The target is myricetin 3-O-rhamnosyltransferase UGT77B2-like, from Eucalyptus grandis.

Target sequence: MPSPGEVAALAEALESTGTPFLWSLKEHMMVHMPEGFLERTGAQGKIVPWAPQSRVLSHPAYGAHVTHCGYNSVFESVAGGVPMICMPSWADNAMNARMVKEGWGIGVGVGVEGGGAITKSGMTKALEAVLRGEEGKEMRKKVGELRARLAEAAGPGGSVEADFKVLVELISAA

Starting minibinder sequence: SSDLPMNIYFDGESAEEMFEAVKEAFEEAKKDPEELAAMKEQFRRDNGYDPEAFAEAAAFYGVDLN

Predicted starting complex, target first:
Amino acid sequence: MPSPGEVAALAEALESTGTPFLWSLKEHMMVHMPEGFLERTGAQGKIVPWAPQSRVLSHPAYGAHVTHCGYNSVFESVAGGVPMICMPSWADNAMNARMVKEGWGIGVGVGVEGGGAITKSGMTKALEAVLRGEEGKEMRKKVGELRARLAEAAGPGGSVEADFKVLVELISAA
Amino acid sequence: SSDLPMNIYFDGESAEEMFEAVKEAFEEAKKDPEELAAMKEQFRRDNGYDPEAFAEAAAFYGVDLN
């Protein structure tokens, strides 16, 4: 679960950068939004209860994915050709996030300040790195190559864990 | 669970384009039983078994699954 501070930091970064967004967030987390955020950003983005992630990430309207880096989300981002901003919540997700950032070069982390708290500044830098900079261009190239390799190897259907295992093996063979 | 409700998708031309893309995904799935089943399975993995909540999610985008 993201902390109240993490929700607020992300909301502030989205608003200040003018980044269009679709944010899948459970209703009970809405109380953590900065006062007036929804009103001020109503034309910029949408908060939704759920989105079909595999379909969404395959659509050209989407250029980055903020995720806790669970197996499903990592696989679906690669399958859709979308780089990641990683906010892992626990040990297994932290290992996936390291692979995404350091192993595959298709995502970034979010900078923190003392005490390990995610900040507006850290999130803003992550958004800019993925969406606007030369680093983002390189990530898009790399995830596109992984997407193509995955499509050749994985075939239609199958379990998320089996598909993720195929992805890991493809990278390990390189 | 390995997936939590903090997925954010960026960089369309507008929020409306991103919203419409999801609506189109639901409309296409509605026409294809295999695609609809796959979408229901993704919903189940994210939220647990809850067919009313899945229908409400589609209705949020203006899509009637019935």

Every structure here is predicted, and every verdict on binding is computed from those structures rather than measured.

## Mutant 1

Q: What does p.Met18Gln, in the binder's first helix, do to the starting design?

A: It is expected to hurt. Methionine lies against target Pro20, Phe21, Leu22 and Tyr62, whereas glutamine keeps only the contact and backbone hydrogen bond with Tyr62. A polar amide probably suits this greasy patch poorly. Met18 stays.

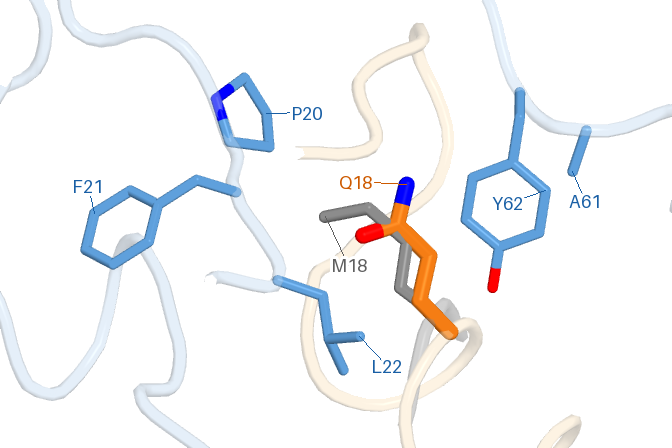
p.Met18Gln near target Pro20, Phe21, Leu22 and Tyr62, with the old side chain gray, the new one orange and target residues blue. In every panel, a dashed line is a polar contact in that particular model; a bond that most other predictions lack is treated as absent in the text.

## Mutant 2

Q: How does p.Gln42Glu, in the second helix, compare with the start?

A: It comes out ahead in the prediction and is kept. Glutamate preserves hydrogen bonds to target Gln53 and Ser54 and adds a salt bridge to target Arg55, which binder Met39 now also touches. These gains may outweigh trading a hydrogen bond with target Glu76 for a like-charge encounter.

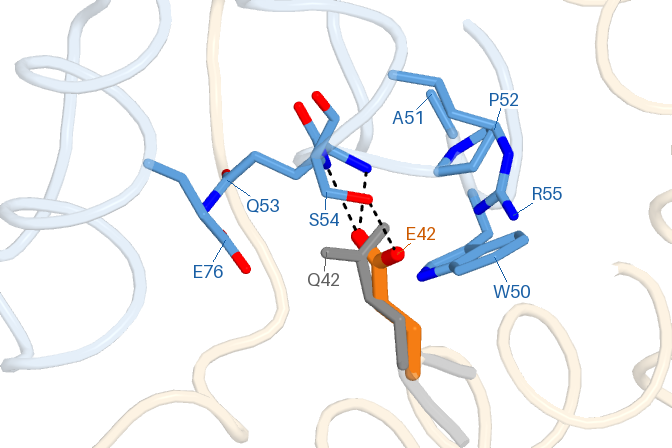
p.Gln42Glu beside target Gln53, Ser54, Arg55 and Glu76.

## Mutant 3

Q: With Glu42 in place, what follows from p.Met18Asp/p.Phe43Leu/p.Arg45Leu?

A: The modelled interface deteriorates sharply, and the mutant is dropped. The binder cannot be placed reliably, so its new contacts are unknown. Previously, Met18 covered the hydrophobic patch, Phe43 met target Trp50, and Arg45 paired with target Glu76. Disrupting any of these could contribute.

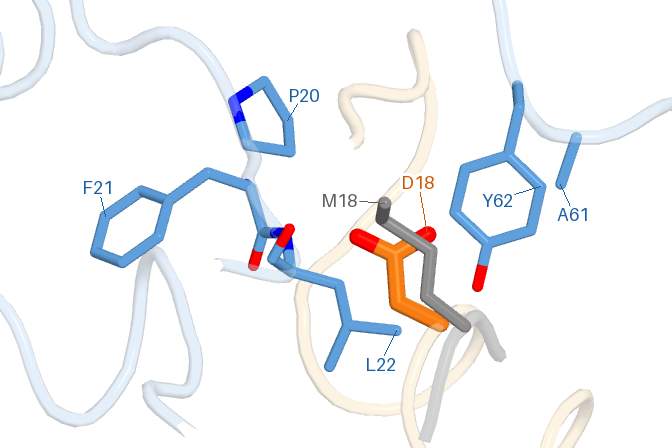
p.Met18Asp with target Pro20, Phe21, Leu22 and Tyr62.

## Mutant 4

Q: What happens with p.Asp11Ser, in the loop after the binder's strand?

A: This is a better predicted binder and becomes the best design so far. Aspartate rested against target Ala61 and Tyr62. Serine hydrogen-bonds to the backbone of Ala61 and makes a backbone-to-backbone bond with target Pro20. A small, uncharged residue plausibly lets the loop settle closer.

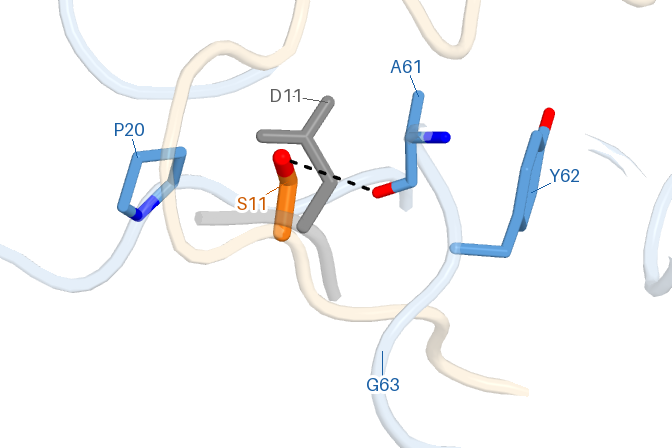
p.Asp11Ser among target Pro20, Ala61 and Tyr62.

## Mutant 5

Q: Does p.Ala38Glu, in the second helix, change the outlook?

A: The prediction is essentially level, so Ala38 remains. Alanine only grazes target Arg55, while glutamate forms a salt bridge with it. Exposed ion pairs often yield little, because water already solvates both charges well.

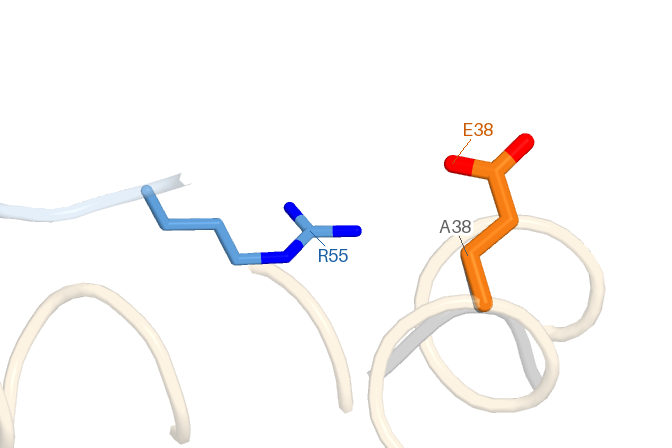
p.Ala38Glu opposite target Arg55.

## Mutant 6

Q: How does p.Ala21Trp fare in the first helix?

A: It scores below the best design so far and is discarded. Alanine touches target His59, and tryptophan reaches Ala61 and Tyr62 too. However, binder Ser11 loses its backbone bond to target Pro20, and binder Met18 leaves Ala61. The large ring may displace its neighbours.

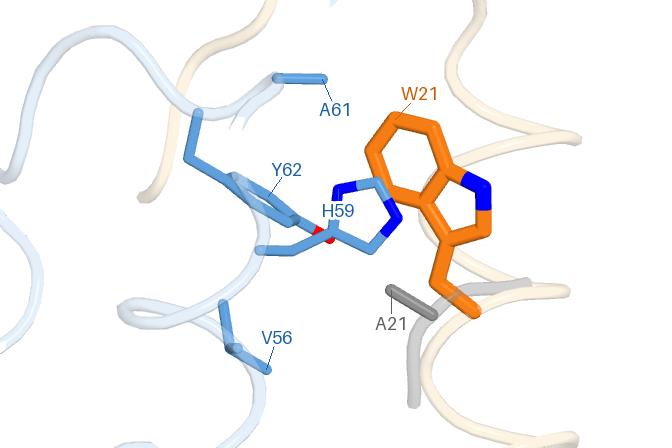
p.Ala21Trp against target His59, Ala61 and Tyr62.

## Mutant 7

Q: What does reversing a first-helix charge with p.Glu24Arg do?

A: Predicted binding hardly moves, and Glu24 is retained. Glutamate has no consistent target partner, and arginine merely brushes target His59. This position seems too peripheral for its charge to matter.

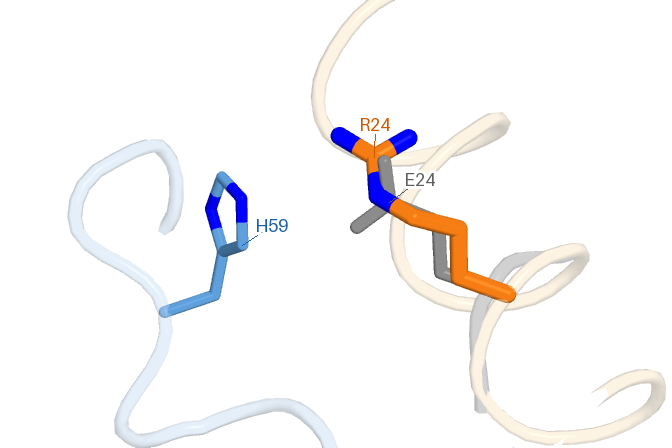
p.Glu24Arg near target His59.

## Mutant 8

Q: What comes of p.Pro5Gly/p.Phe10Leu/p.Ala57Val, in the opening loop, strand and third helix respectively?

A: The modelled interface improves, and all three are carried forward. Gly5, like proline, makes only glancing contact. Binder Leu10 keeps its backbone bonds to target Gly63 and Ala64 and still meets Val66, Leu127 and Leu131, but loses Leu14, Phe21 and Met123. Val57 rests on target Pro49 and Trp50, where alanine only skimmed Pro49. That added hydrophobic contact is a plausible contributor, but no substitution is tested alone.

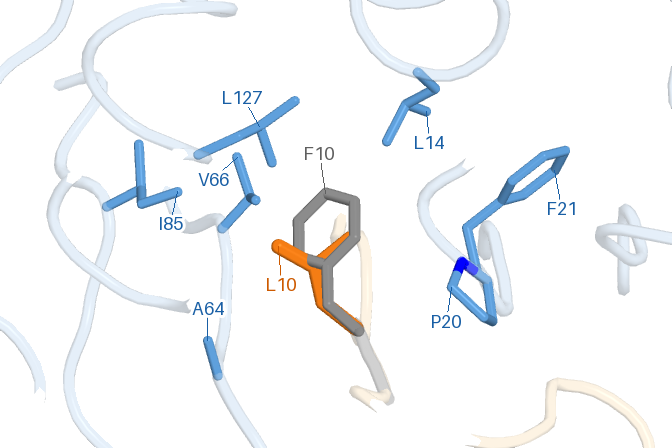
p.Phe10Leu amid target Leu14, Phe21, Val66 and Leu127.

## Mutant 9

Q: How does p.Asn7Ala/p.Leu10Phe/p.Ser11Gly, along the strand and following loop, compare with that design?

A: It is a predicted tie and is not adopted. Ala7 keeps the backbone bond to target Ser24 but loses asparagine's hydrogen bond to target His65. Phe10 regains target Leu14 and Phe21. Gly11 gives up serine's bonds, while binder Gly12 gains a backbone bond to target Ala61. Gains and losses may cancel.

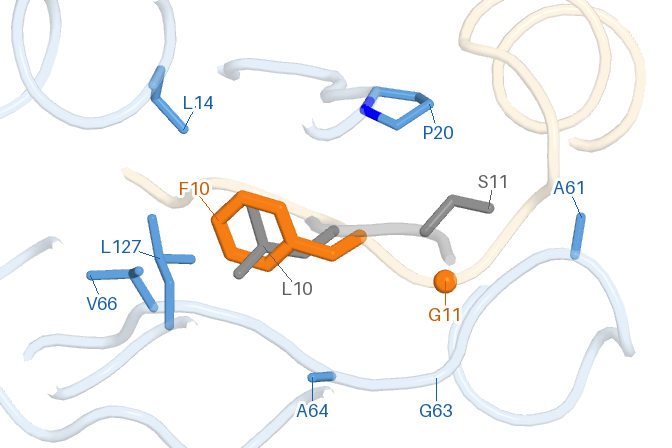
p.Leu10Phe/p.Ser11Gly with target Leu14, Pro20, Ala61 and Val66.

## Mutant 10

Q: What about p.Ala38Lys in the second helix?

A: It scores about the same, leaving Ala38 in place. Lysine, like alanine, makes only slight contact with target Arg55. Since neither charge changes the outcome here, the position probably lies largely in solvent.

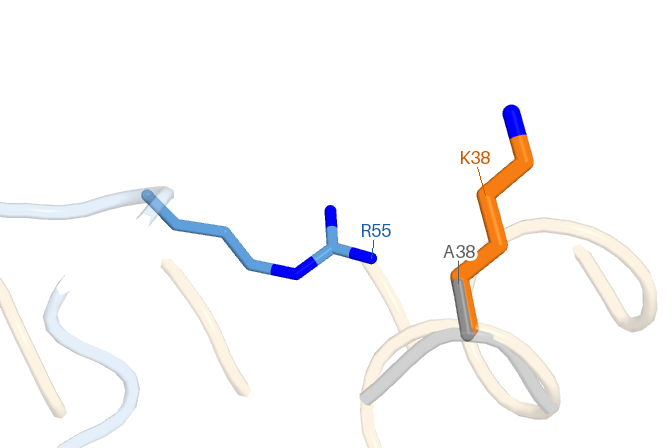
p.Ala38Lys near target Arg55.

## Mutant 11

Q: How does the model respond to p.Ala15Tyr, early in the first helix?

A: No real change is expected, and alanine stays. Tyrosine extends the contact from target Gly45 to Ala43, Gln44 and Lys46, but binder Glu16 loses its salt bridge to Lys46 and binder Phe19 leaves target Val48. These losses may offset the extra coverage.

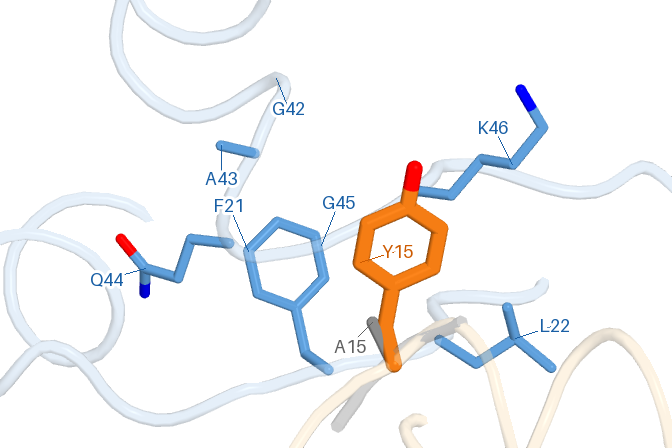
p.Ala15Tyr along target Ala43, Gln44, Gly45 and Lys46.

## Mutant 12

Q: What is the effect of shortening a first-helix side chain with p.Val22Ala?

A: The modelled interface holds steady, and Val22 is kept. Both residues touch target Pro52. With alanine, binder Phe26 also reaches that proline, perhaps compensating for the missing methyl groups.

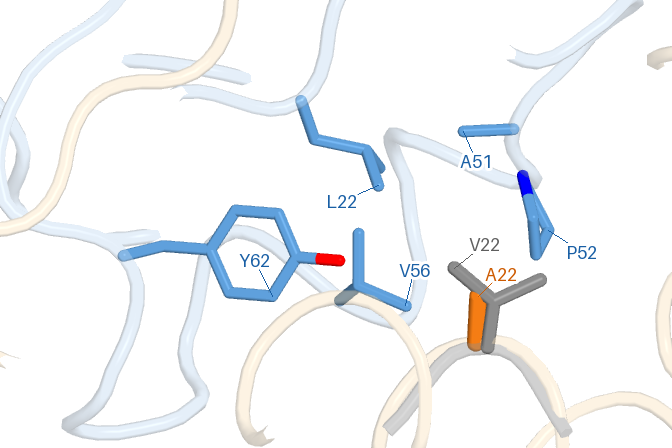
p.Val22Ala beside target Pro52.

## Mutant 13

Q: Where does p.Phe19Met, also in the first helix, leave the design?

A: It draws level in the prediction, so Phe19 remains. Methionine maintains contact with target Leu22 and Lys46 but loses Val48. A flexible hydrophobic chain apparently does most of the ring's job.

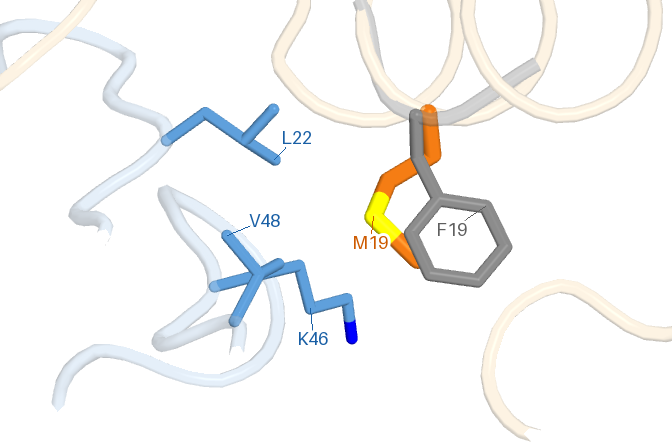
p.Phe19Met with target Leu22, Lys46 and Val48.

## Mutant 14

Q: What results from p.Ile8Thr/p.Met18Gln/p.Asp46Lys, in the strand, first helix and second helix respectively?

A: This is a much poorer predicted binder and is set aside. Thr8 keeps the backbone bond to target Val66 and hydrogen-bonds to Trp23, but loses Leu14 and brings a hydroxyl into hydrophobic surroundings. Gln18 trades its bond with target Tyr62 for one to the Leu22 backbone. Lys46 on the binder loses aspartate's hydrogen bond to target Trp50. Gln18 was already unfavorable alone, while the other substitutions' shares are unknown.

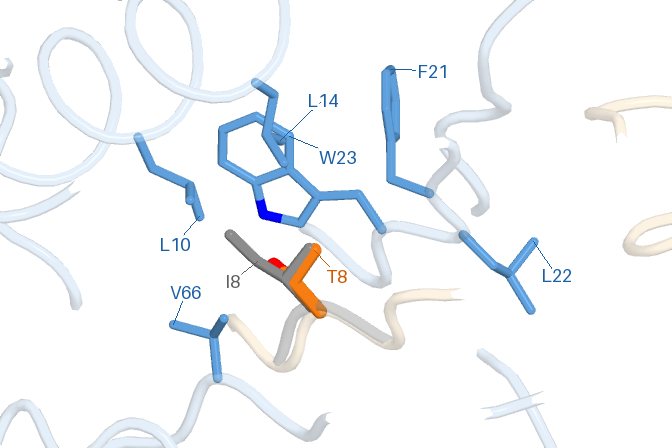
p.Ile8Thr among target Leu10, Leu14, Trp23 and Val66.

## Mutant 15

Q: How does p.Ser14Lys/p.Glu42Gly/p.Phe60Leu perform, changing a loop and the second and third helices?

A: It comes out behind in the prediction and is not kept. Position 14 only grazes target Pro20 either way. Gly42 forfeits the hydrogen bonds to target Gln53 and Ser54, and glycine also tends to weaken helices. Leu60 retains target Pro49 but loses Val48. Removing Glu42 is a likely cause, though it is not isolated.

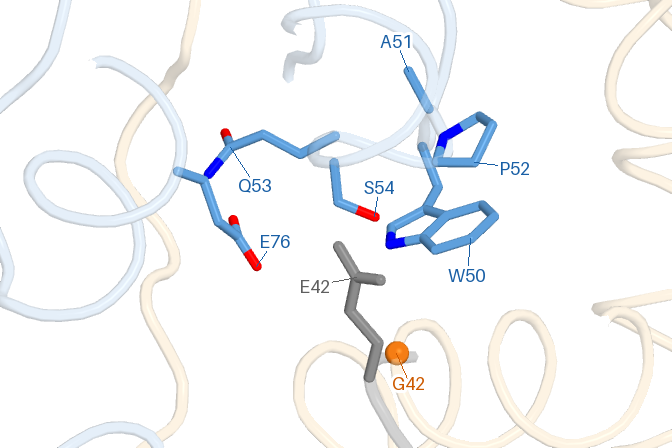
p.Glu42Gly near target Trp50, Pro52, Gln53 and Ser54.

## Mutant 16

Q: What does p.Ala21Met do in the first helix?

A: The substitution is expected to hurt, so Ala21 stays. Methionine reaches beyond target His59 to Arg55, Val56 and Tyr62, but on the binder's strand, Tyr9 loses target Ala51 and Leu10 loses target Leu127 and Leu131. As with tryptophan, added bulk seems to shift the binder's seating.

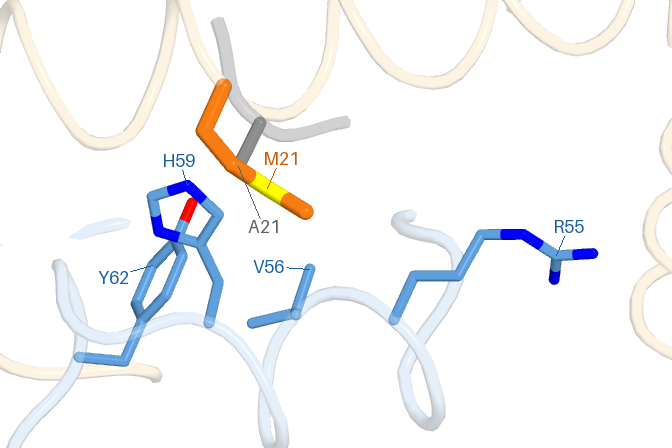
p.Ala21Met against target Arg55, Val56, His59 and Tyr62.

## Mutant 17

Q: What is the verdict on p.Tyr61Ile, in the third helix?

A: The modelled interface deteriorates, and Tyr61 is retained. Isoleucine still touches target Val48 but cannot reproduce tyrosine's hydrogen bond to the backbone of target Trp50. The position probably benefits from both the ring's reach and its hydroxyl.

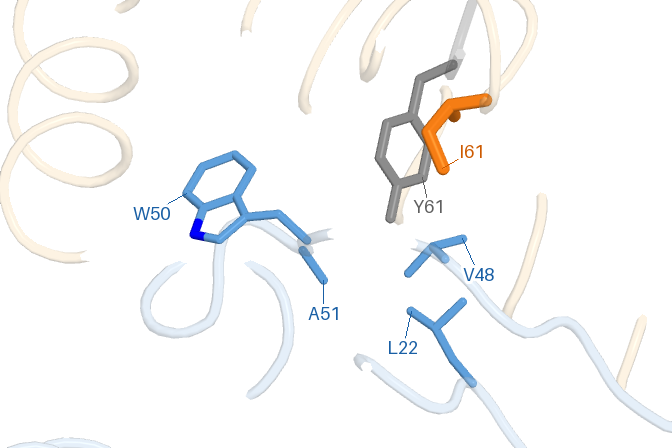
p.Tyr61Ile beside target Val48 and Trp50.

## What the predictions favor

The best design overall is mutant 8, carrying p.Pro5Gly/p.Phe10Leu/p.Asp11Ser/p.Gln42Glu/p.Ala57Val. It scores far above the start, with a confidently predicted interface.

Final sequence: SSDLGMNIYLSGESAEEMFEAVKEAFEEAKKDPEELAAMKEEFRRDNGYDPEAFAEVAAFYGVDLN

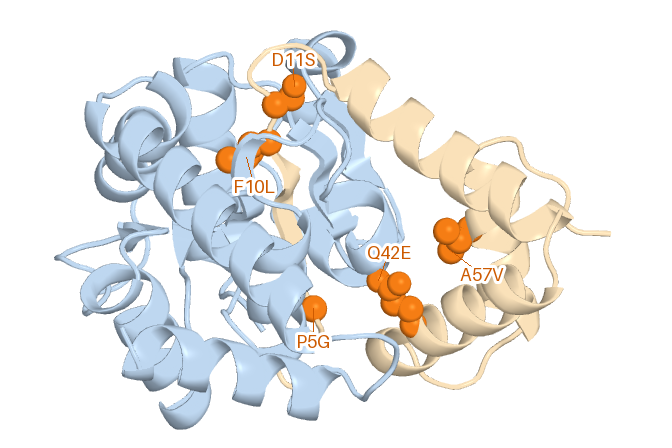
The whole final complex, with the target pale blue, the binder pale orange and side chains that differ from the start as orange spheres.

The predictions favor a binder strand, residues 7 to 10, that pairs through its backbone with target Leu22, Ser24, Gly63, Ala64 and Val66. It carries hydrophobic side chains at 8 and 10, where leucine and phenylalanine both appear workable, and Tyr9 hydrogen-bonds to target Gln53. In the following loop, serine is preferred to aspartate at 11.

On the first helix, the models favor methionine at 18 against target Phe21, Leu22 and Tyr62, phenylalanine or methionine at 19, and a small residue at 21. Binder Phe26, Met39, Phe43 and Val57 supply hydrophobic contact around target Trp50, while Asp46 hydrogen-bonds to its side chain and Tyr61 to its backbone. Glutamate is favored at 42, bonding to target Gln53 and Ser54, with binder Arg45 pairing with target Glu76. Several of these residues are never varied alone, so their individual importance is uncertain.

The predictions argue against polar residues at 18, bulk at 21, and stripping away the hydrogen-bonding side chain at 61 or, less certainly, at 42. The substitutions tried at 15, 22, 24 and 38 make little difference, and extra contacts offer no expected benefit when they cost existing ones.